# Mutations in an antibody Fv against a DUF4440 domain-containing protein

The antibody covered a surface formed mostly by β-strands of the target, a DUF4440 domain-containing protein from Gammaproteobacteria, where hydrophobic side chains lay among acidic ones. All structures and binding effects described here are computed predictions and may be mistaken.

Target sequence: MSDLSDIKKTREHWYTAYFQGDTDVLQKIEASDFYVTSPKGKEDRVTRYDTIKQAMEKGKWFKTSITLEEDALEYLLNDRKAMVLGHGRTIENGAPLLEMAFEEKWVKSKSGWQVQALHLNKVS

Starting Fv: VH: EVQLVESGGGVVQPGGSLRLSCVASGFRLSYSDMNWVRQAPGKGLEWVAFVKKGKDKQYYAESVRGRFTISRDDSKNTVFLQMDSLRPEDTAIYYCAKSLTGIFSSDDEFQFAHWGQGTLVTVSS VL: QSALTQPASVSGSPGQSITISCTGTSSDIGDDNSVSWYRQHPGEAPKAIIFDNEFRVSGISNRFSGSKFGNTASLTISGLQAEDEADYYCAAPATKYQALFGGGTKVTVL

The predicted pose of the binder on its target:
Amino acid sequence: MSDLSDIKKTREHWYTAYFQGDTDVLQKIEASDFYVTSPKGKEDRVTRYDTIKQAMEKGKWFKTSITLEEDALEYLLNDRKAMVLGHGRTIENGAPLLEMAFEEKWVKSKSGWQVQALHLNKVS
Amino acid sequence: EVQLVESGGGVVQPGGSLRLSCVASGFRLSYSDMNWVRQAPGKGLEWVAFVKKGKDKQYYAESVRGRFTISRDDSKNTVFLQMDSLRPEDTAIYYCAKSLTGIFSSDDEFQFAHWGQGTLVTVSS
Amino acid sequence: QSALTQPASVSGSPGQSITISCTGTSSDIGDDNSVSWYRQHPGEAPKAIIFDNEFRVSGISNRFSGSKFGNTASLTISGLQAEDEADYYCAAPATKYQALFGGGTKVTVL
């Protein structure tokens, strides 16, 4: 199975786990040094998982009707690293909720492809 | 699937004008920086013009500055190149090109992720 | 004014590896600037193959690899095949918000 196919499949599982708040699955897909940057700053794995768990406990995580729409995806790879670039929108009840430009950095490990970083910024 | 379709090329006399259009599909033009790149017959590629998303900034190659104007209409997913005071050395295939979608490097503006098929401009007497 | 220098032509036999160089000034290529590579088959539009010096665009064979050292970027094609016969261009951001292409390299498969 090609590296591109593996990354695409893992990305689908990654987004599903994120919107479900499934930190056990996220921990398997995200690299040990995974982090997120956004206009709000940098967030490591520990902070990210604590935030998700607390929101899930309060019933304030994403609803099951949330879907992700992506635009102009570009996959770039070499033998050990990949980047996925694009624009994403979360859709709730047929209407856009949040729009972001994104850059994902992926690394190939012995256990498969893992996401090492997610960089987010406002679209405009 | 990203597609870029150029049109508006043709034969004109020196000093004439043409307006090129590039219709984009498969992505939101408003998210993207766009370029024109040309190729004279039997020659290499030459970057011509750039328009940033949001319409704030345009940049031009020195060879066309003051004669060419790049513009965009995001509501119609279309980029334009107005070419005035055309010269024989402007004869080329003109390609519309979408910049790489990047958020952390200014170099992405000049990395050309998708290209149209081109439209031929011939400037001759 | 800056120009990126490529060899006019490079040839190789099927199954061999070839390398195309792309040299500029430190302000053209240097440590901070990303080099991209484009392939153009006869009569076709250019197609991107490498971004950010070393990353292949999806769908491009892993026989293609890119690197950069100093003011020189390199595109290597391993396991050369007939379909690799094309013109190849490097590009880099120039100073003052402009892009600069190399002159192009014709690859011939013998």

Residues are numbered sequentially along each chain, without an antibody numbering scheme. In the starting model, heavy-chain CDR-H1 lay over target Asp71, Ala72 and His87, while CDR-H3 reached from target Glu74 across Leu85 to Ala101 and Asn121. Light-chain CDR-L2 ran alongside target Tyr75 to Asn78, making backbone hydrogen bonds. Each mutant was built from and compared with the working design, the best one found up to that point.

## 1. Light-chain Phe51 to Lys

Light-chain Phe51 to Lys was predicted to be damaging and was dropped. The framework phenylalanine had rested against target Leu76. Lysine kept that contact and added a salt bridge to target Glu74, but the ion pair probably did not compensate for replacing an aromatic ring with a charged side chain beside a leucine.

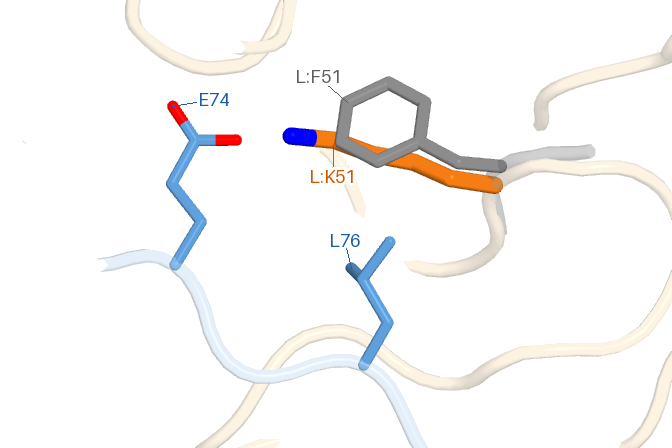
Light-chain Phe51 (gray) to Lys (orange), with target Glu74 and Leu76 in blue. The close-ups each come from a single predicted structure, whose polar contacts are dashed; some don't hold up in repeat predictions, and the text doesn't count them.

## 2. Heavy-chain Glu109 to Arg

Heavy-chain Glu109 to Arg was predicted to be harmless, but offered no gain and was not kept. Neither side chain made a lasting contact with the target from this CDR-H3 position, which probably explains why reversing the charge mattered so little.

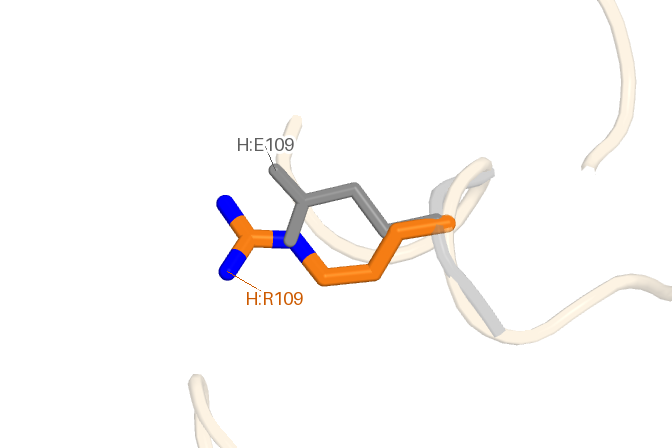
Heavy-chain Glu109 to Arg, with no target residue near enough to be drawn.

## 3. Light-chain Glu54 to Asp

With light-chain Glu54 to Asp, predicted binding was about the same, and the working design stood. The CDR-L2 glutamate had hydrogen-bonded to target Asn78, whereas the shorter aspartate only grazed Leu77 and Asn78. That bond appeared dispensable, although a new contact between light-chain Phe55 and target Ala82 may have offset its loss.

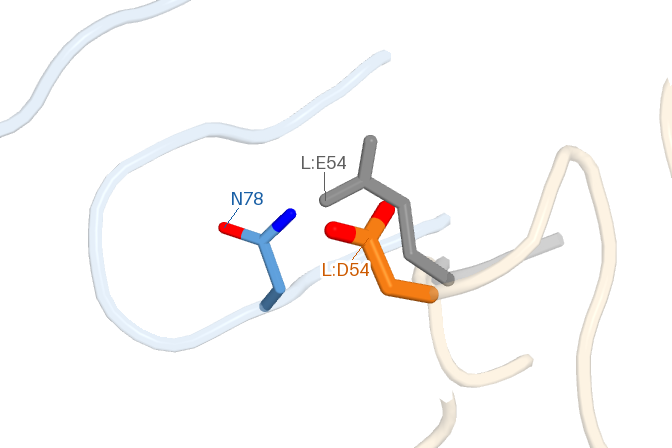
Light-chain Glu54 to Asp, beside target Asn78.

## 4. Heavy-chain Tyr31 to Asn

Heavy-chain Tyr31 to Asn was predicted to be tolerated, without improvement, so tyrosine stayed. In CDR-H1, the ring had lain against target Asp71, His87 and Val123, and the residue had hydrogen-bonded to Glu99. Asparagine concentrated on target His87, touching it and forming hydrogen bonds that included one through the backbone. These polar contacts may have made up for the smaller surface.

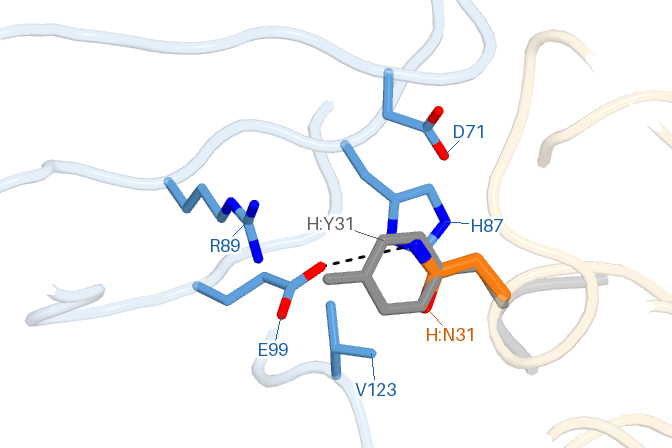
Heavy-chain Tyr31 to Asn, with target Asp71, His87, Glu99 and Val123.

## 5. Heavy-chain Ser32 to Tyr

The heavy-chain Ser32 to Tyr mutant was predicted to bind better and became the working design. The CDR-H1 serine had made no stable contact, while tyrosine both packed against target His87 and hydrogen-bonded to it. The larger side chain plausibly filled unused space over the strand. CDR-H3 contacts shifted too, with heavy-chain Phe104 picking up target Ala101 and Phe102 as heavy-chain Ile103 let go of target Phe102 and His119.

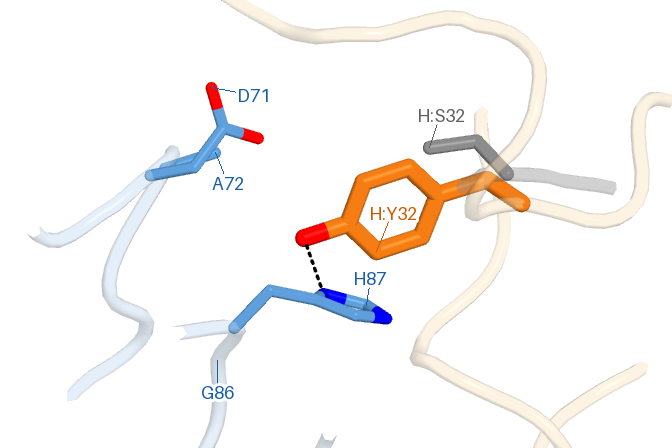
Heavy-chain Ser32 to Tyr, with target Asp71, Ala72, Gly86 and His87.

## 6. Heavy-chain Phe27 to Arg

Heavy-chain Phe27 to Arg made a far poorer predicted binder and was discarded. Phenylalanine had only brushed target Asp71 and Ala72, and arginine lay against Asp71 without forming a salt bridge. Heavy-chain Arg28 lost its backbone hydrogen bond to target Asp71, and heavy-chain Tyr31 lost packing on target Asp71 and Glu99. An aromatic residue here often supports the fold of CDR-H1, so the mutation may have unsettled the loop.

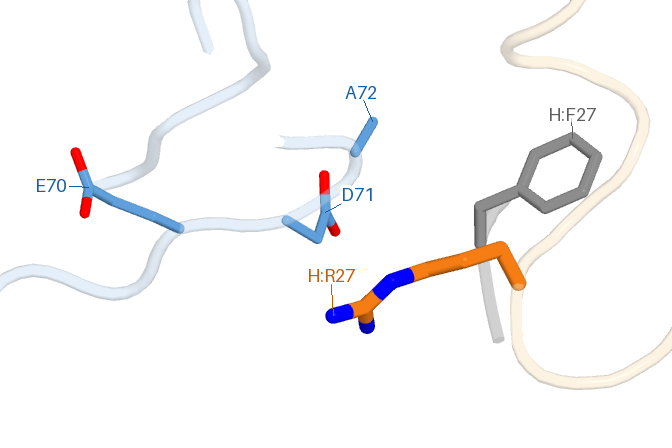
Heavy-chain Phe27 to Arg, with target Glu70, Asp71 and Ala72.

## 7. Heavy-chain Tyr31 to Glu

For heavy-chain Tyr31 to Glu, predicted binding was weaker, and the mutation was set aside. Glutamate still touched target His87 and Val123 and gained hydrogen bonds to Ser124, but gave up the tyrosine's contacts with Asp71 and Glu99. Because neutral asparagine had been tolerated, albeit before heavy-chain Tyr32 was introduced, a negative charge near those target acids was a likelier cause than loss of the ring alone.

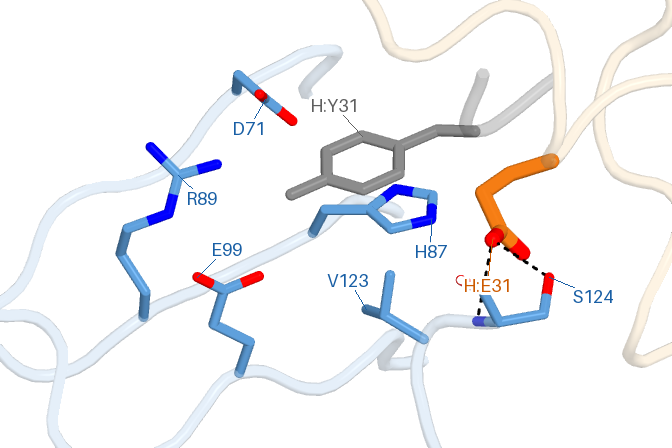
Heavy-chain Tyr31 to Glu, with target Asp71, His87, Glu99, Val123 and Ser124.

## 8. Light-chain Phe55 to Leu

Light-chain Phe55 to Leu was predicted to be advantageous and was carried forward. From CDR-L2, leucine kept the ring's contacts with target Leu76, Leu77, Lys81 and Met83, giving up Asn78. Neighbouring light-chain Glu54 gained packing and a salt bridge with target Lys81, while light-chain Arg56 lost its salt bridge to target Asp79. The smaller, branched side chain may have fitted this largely hydrophobic patch more comfortably and let the loop settle.

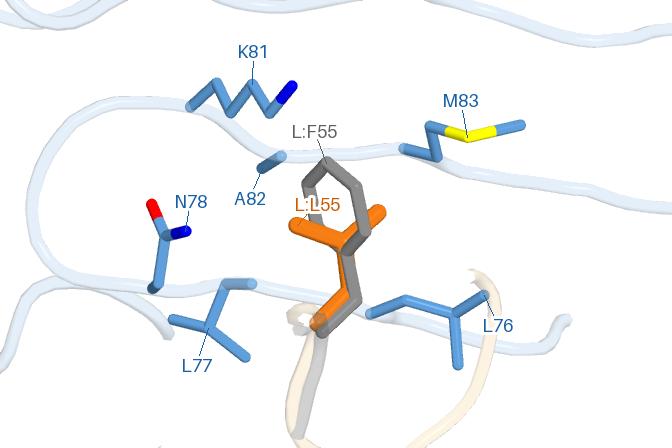
Light-chain Phe55 to Leu, with target Leu76, Leu77, Asn78, Lys81 and Met83.

## 9. Light-chain Glu54 to Asp

Light-chain Glu54 to Asp, now next to Leu55, left predicted binding essentially unchanged and was not adopted. Glutamate had formed salt bridges with target Arg80 and Lys81 and a hydrogen bond to Asn78. Aspartate retained the Lys81 bridge and made a backbone hydrogen bond to Asn78, but no longer paired with Arg80. Either acid seemed adequate beside these basic residues.

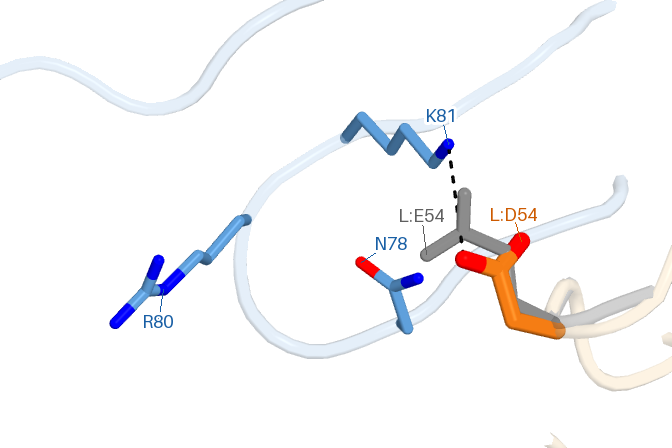
Light-chain Glu54 to Asp, with target Asn78, Arg80 and Lys81.

## 10. Light-chain Asp52 to Trp

Light-chain Asp52 to Trp was predicted to bind about equally well, so the working design was retained. The CDR-L2 aspartate had scarcely reached target Leu76 and Met83, whereas tryptophan packed against both and against Leu85. An indole suits such a hydrophobic surface, and the contacts did not explain why it brought no benefit.

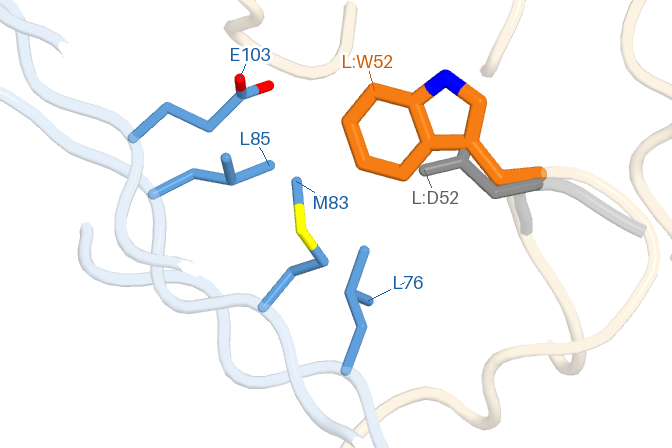
Light-chain Asp52 to Trp, with target Leu76, Met83, Leu85 and Glu103.

## 11. Light-chain Val57 to Thr

Light-chain Val57 to Thr was predicted to be neutral and was not pursued. Both residues made only glancing contact with target Tyr75 and Leu76, so exchanging a methyl for a hydroxyl in this part of CDR-L2 probably cost little. Light-chain Ser58 lost its packing on target Leu4 and Tyr75, while light-chain Leu55 gained contact with target Asn78.

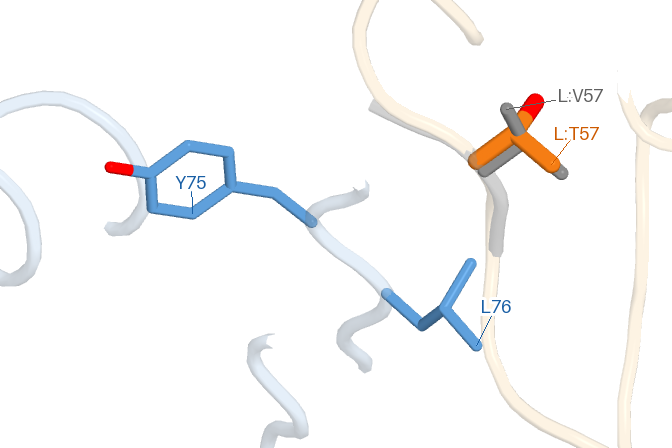
Light-chain Val57 to Thr, with target Tyr75 and Leu76.

## 12. Light-chain Arg56 to Asp

Predicted binding was much weaker after light-chain Arg56 to Asp, and arginine was kept. The main-chain hydrogen bond from this CDR-L2 residue to target Leu77 survived, but light-chain Glu54 lost its hydrogen bond to target Asn78. Arginine's salt bridge to target Asp79 had already disappeared, so breaking it could not account for the result. Repulsion between the new aspartate and nearby target Asp79 was a plausible cause.

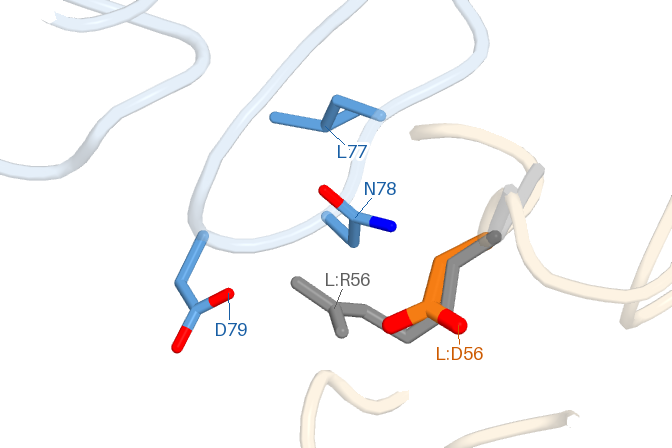
Light-chain Arg56 to Asp, with target Leu77, Asn78 and Asp79.

## 13. Heavy-chain Gly54 to Ile

Heavy-chain Gly54 to Ile was predicted to be tolerated but no better, and glycine remained. Neither residue engaged the target consistently from CDR-H2, so the added hydrophobic bulk apparently had nothing to settle against. Contacts made by CDR-H1 and CDR-H3 shifted, with both gains and losses.

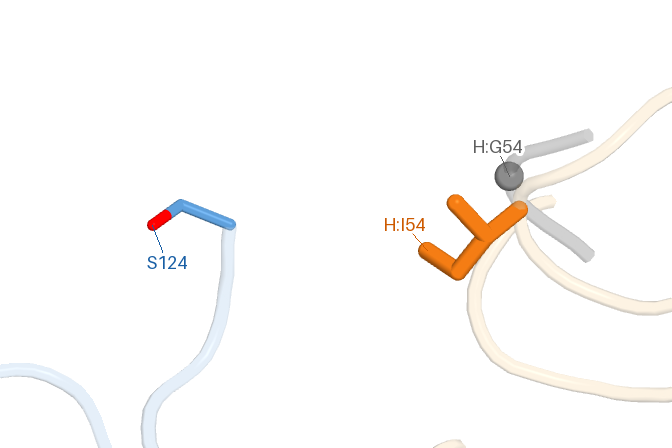
Heavy-chain Gly54 to Ile, with target Ser124.

## 14. Heavy-chain Phe104 to Asp

Heavy-chain Phe104 to Asp gave a better predicted binder, which became the working design. The CDR-H3 phenylalanine had spread over target Ala101 to Glu103 and His119 to Asn121, whereas aspartate only skimmed Asn121. These local losses did not explain the improvement.

Elsewhere, heavy-chain Val2 gained contact with target Ala72, and heavy-chain Arg28 gained packing on target His87 and a salt bridge to target Glu99. Heavy-chain Tyr32 lost its hydrogen bond to target His87. Removing the ring may have let the heavy chain sit differently on the strands.

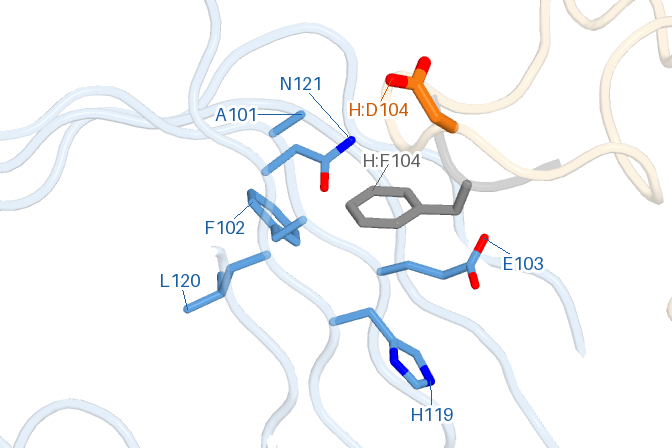
Heavy-chain Phe104 to Asp, with target Ala101, Phe102, Glu103, His119, Leu120 and Asn121.

## 15. Heavy-chain Gly26 to Asn

Heavy-chain Gly26 to Asn had no clear effect on predicted binding and was left out. Like glycine, asparagine made only marginal contact with target Asp71 and Ala72. Its amide found no partner on the target, consistent with a CDR-H1 position at the rim of the interface.

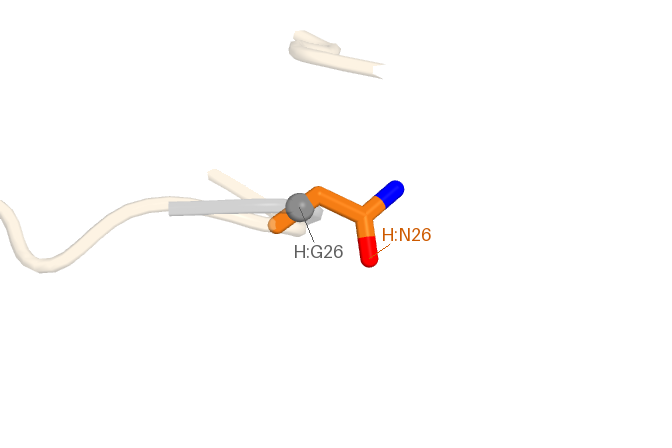
Heavy-chain Gly26 to Asn, with no target residue in drawing range.

## 16. Heavy-chain Ile103 to Val

The heavy-chain Ile103 to Val mutant was predicted to bind much as before and did not replace the working design. At this CDR-H3 position, valine preserved packing on target Ala101, Phe102 and His119, lost Leu120 and Asn121, and picked up Glu103. Either branched hydrophobic residue seemed able to cover the centre of this patch.

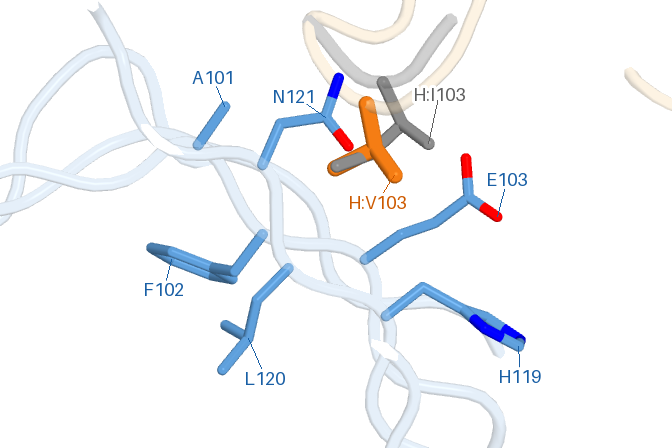
Heavy-chain Ile103 to Val, with target Ala101, Phe102, Glu103, His119, Leu120 and Asn121.

## 17. Light-chain Leu55 to Tyr

Light-chain Leu55 to Tyr was predicted to be harmful, and leucine stayed. Tyrosine kept the contacts with target Leu76, Leu77, Lys81 and Met83 and added Ala82. In the heavy chain, Val2 and Arg28 lost their packing on target Ala72 and His87, respectively, although Tyr32 regained its hydrogen bond to target His87. Since phenylalanine had also fared worse than leucine, an aromatic ring may be too bulky here.

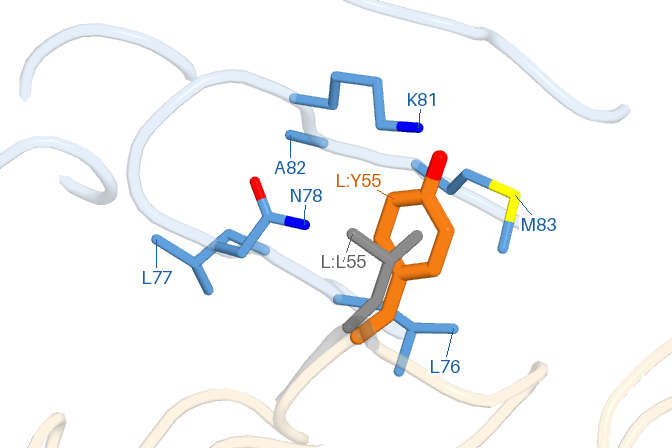
Light-chain Leu55 to Tyr, with target Leu76, Leu77, Lys81, Ala82 and Met83.

## The final design

The best design was mutant 14, which combined heavy-chain Ser32 to Tyr, light-chain Phe55 to Leu and heavy-chain Phe104 to Asp. It was predicted to bind far better than the starting Fv, and its interface was modelled with confidence.

Final Fv: VH: EVQLVESGGGVVQPGGSLRLSCVASGFRLSYYDMNWVRQAPGKGLEWVAFVKKGKDKQYYAESVRGRFTISRDDSKNTVFLQMDSLRPEDTAIYYCAKSLTGIDSSDDEFQFAHWGQGTLVTVSS VL: QSALTQPASVSGSPGQSITISCTGTSSDIGDDNSVSWYRQHPGEAPKAIIFDNELRVSGISNRFSGSKFGNTASLTISGLQAEDEADYYCAAPATKYQALFGGGTKVTVL

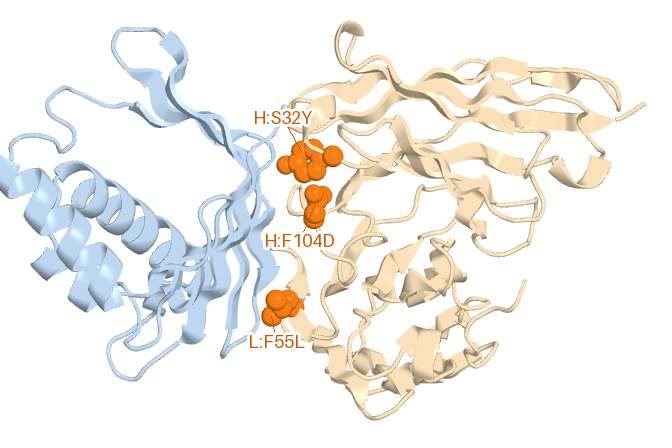
The final complex, with the target in pale blue, the Fv in pale orange and side chains that differ from the start as orange spheres.

## What the predictions favored on this target

Around target Leu76, Leu77 and Met83, the predictions favored hydrophobic side chains of suitable size: leucine over an aromatic ring at light-chain 55, and phenylalanine over lysine at light-chain 51. Light-chain Arg56 and Ser58 paired with the backbone of target Leu77 and Tyr75, and either acid at light-chain 54 complemented target Lys81.

Target His87 was the main partner for CDR-H1, favoring tyrosine over serine at heavy-chain 32 and accepting tyrosine or asparagine at 31, while heavy-chain Arg28 paired with target Glu99. In CDR-H3, heavy-chain Leu100 covered target Leu76 and Leu85, and isoleucine or valine at heavy-chain 103 covered target Ala101, Phe102 and His119. Aspartate was favored over phenylalanine at heavy-chain 104, despite making less contact.

The predictions disfavored glutamate at heavy-chain 31, near target Asp71 and Glu99, and argued most strongly against aspartate at light-chain 56, near target Asp79, and against replacing heavy-chain Phe27 with arginine.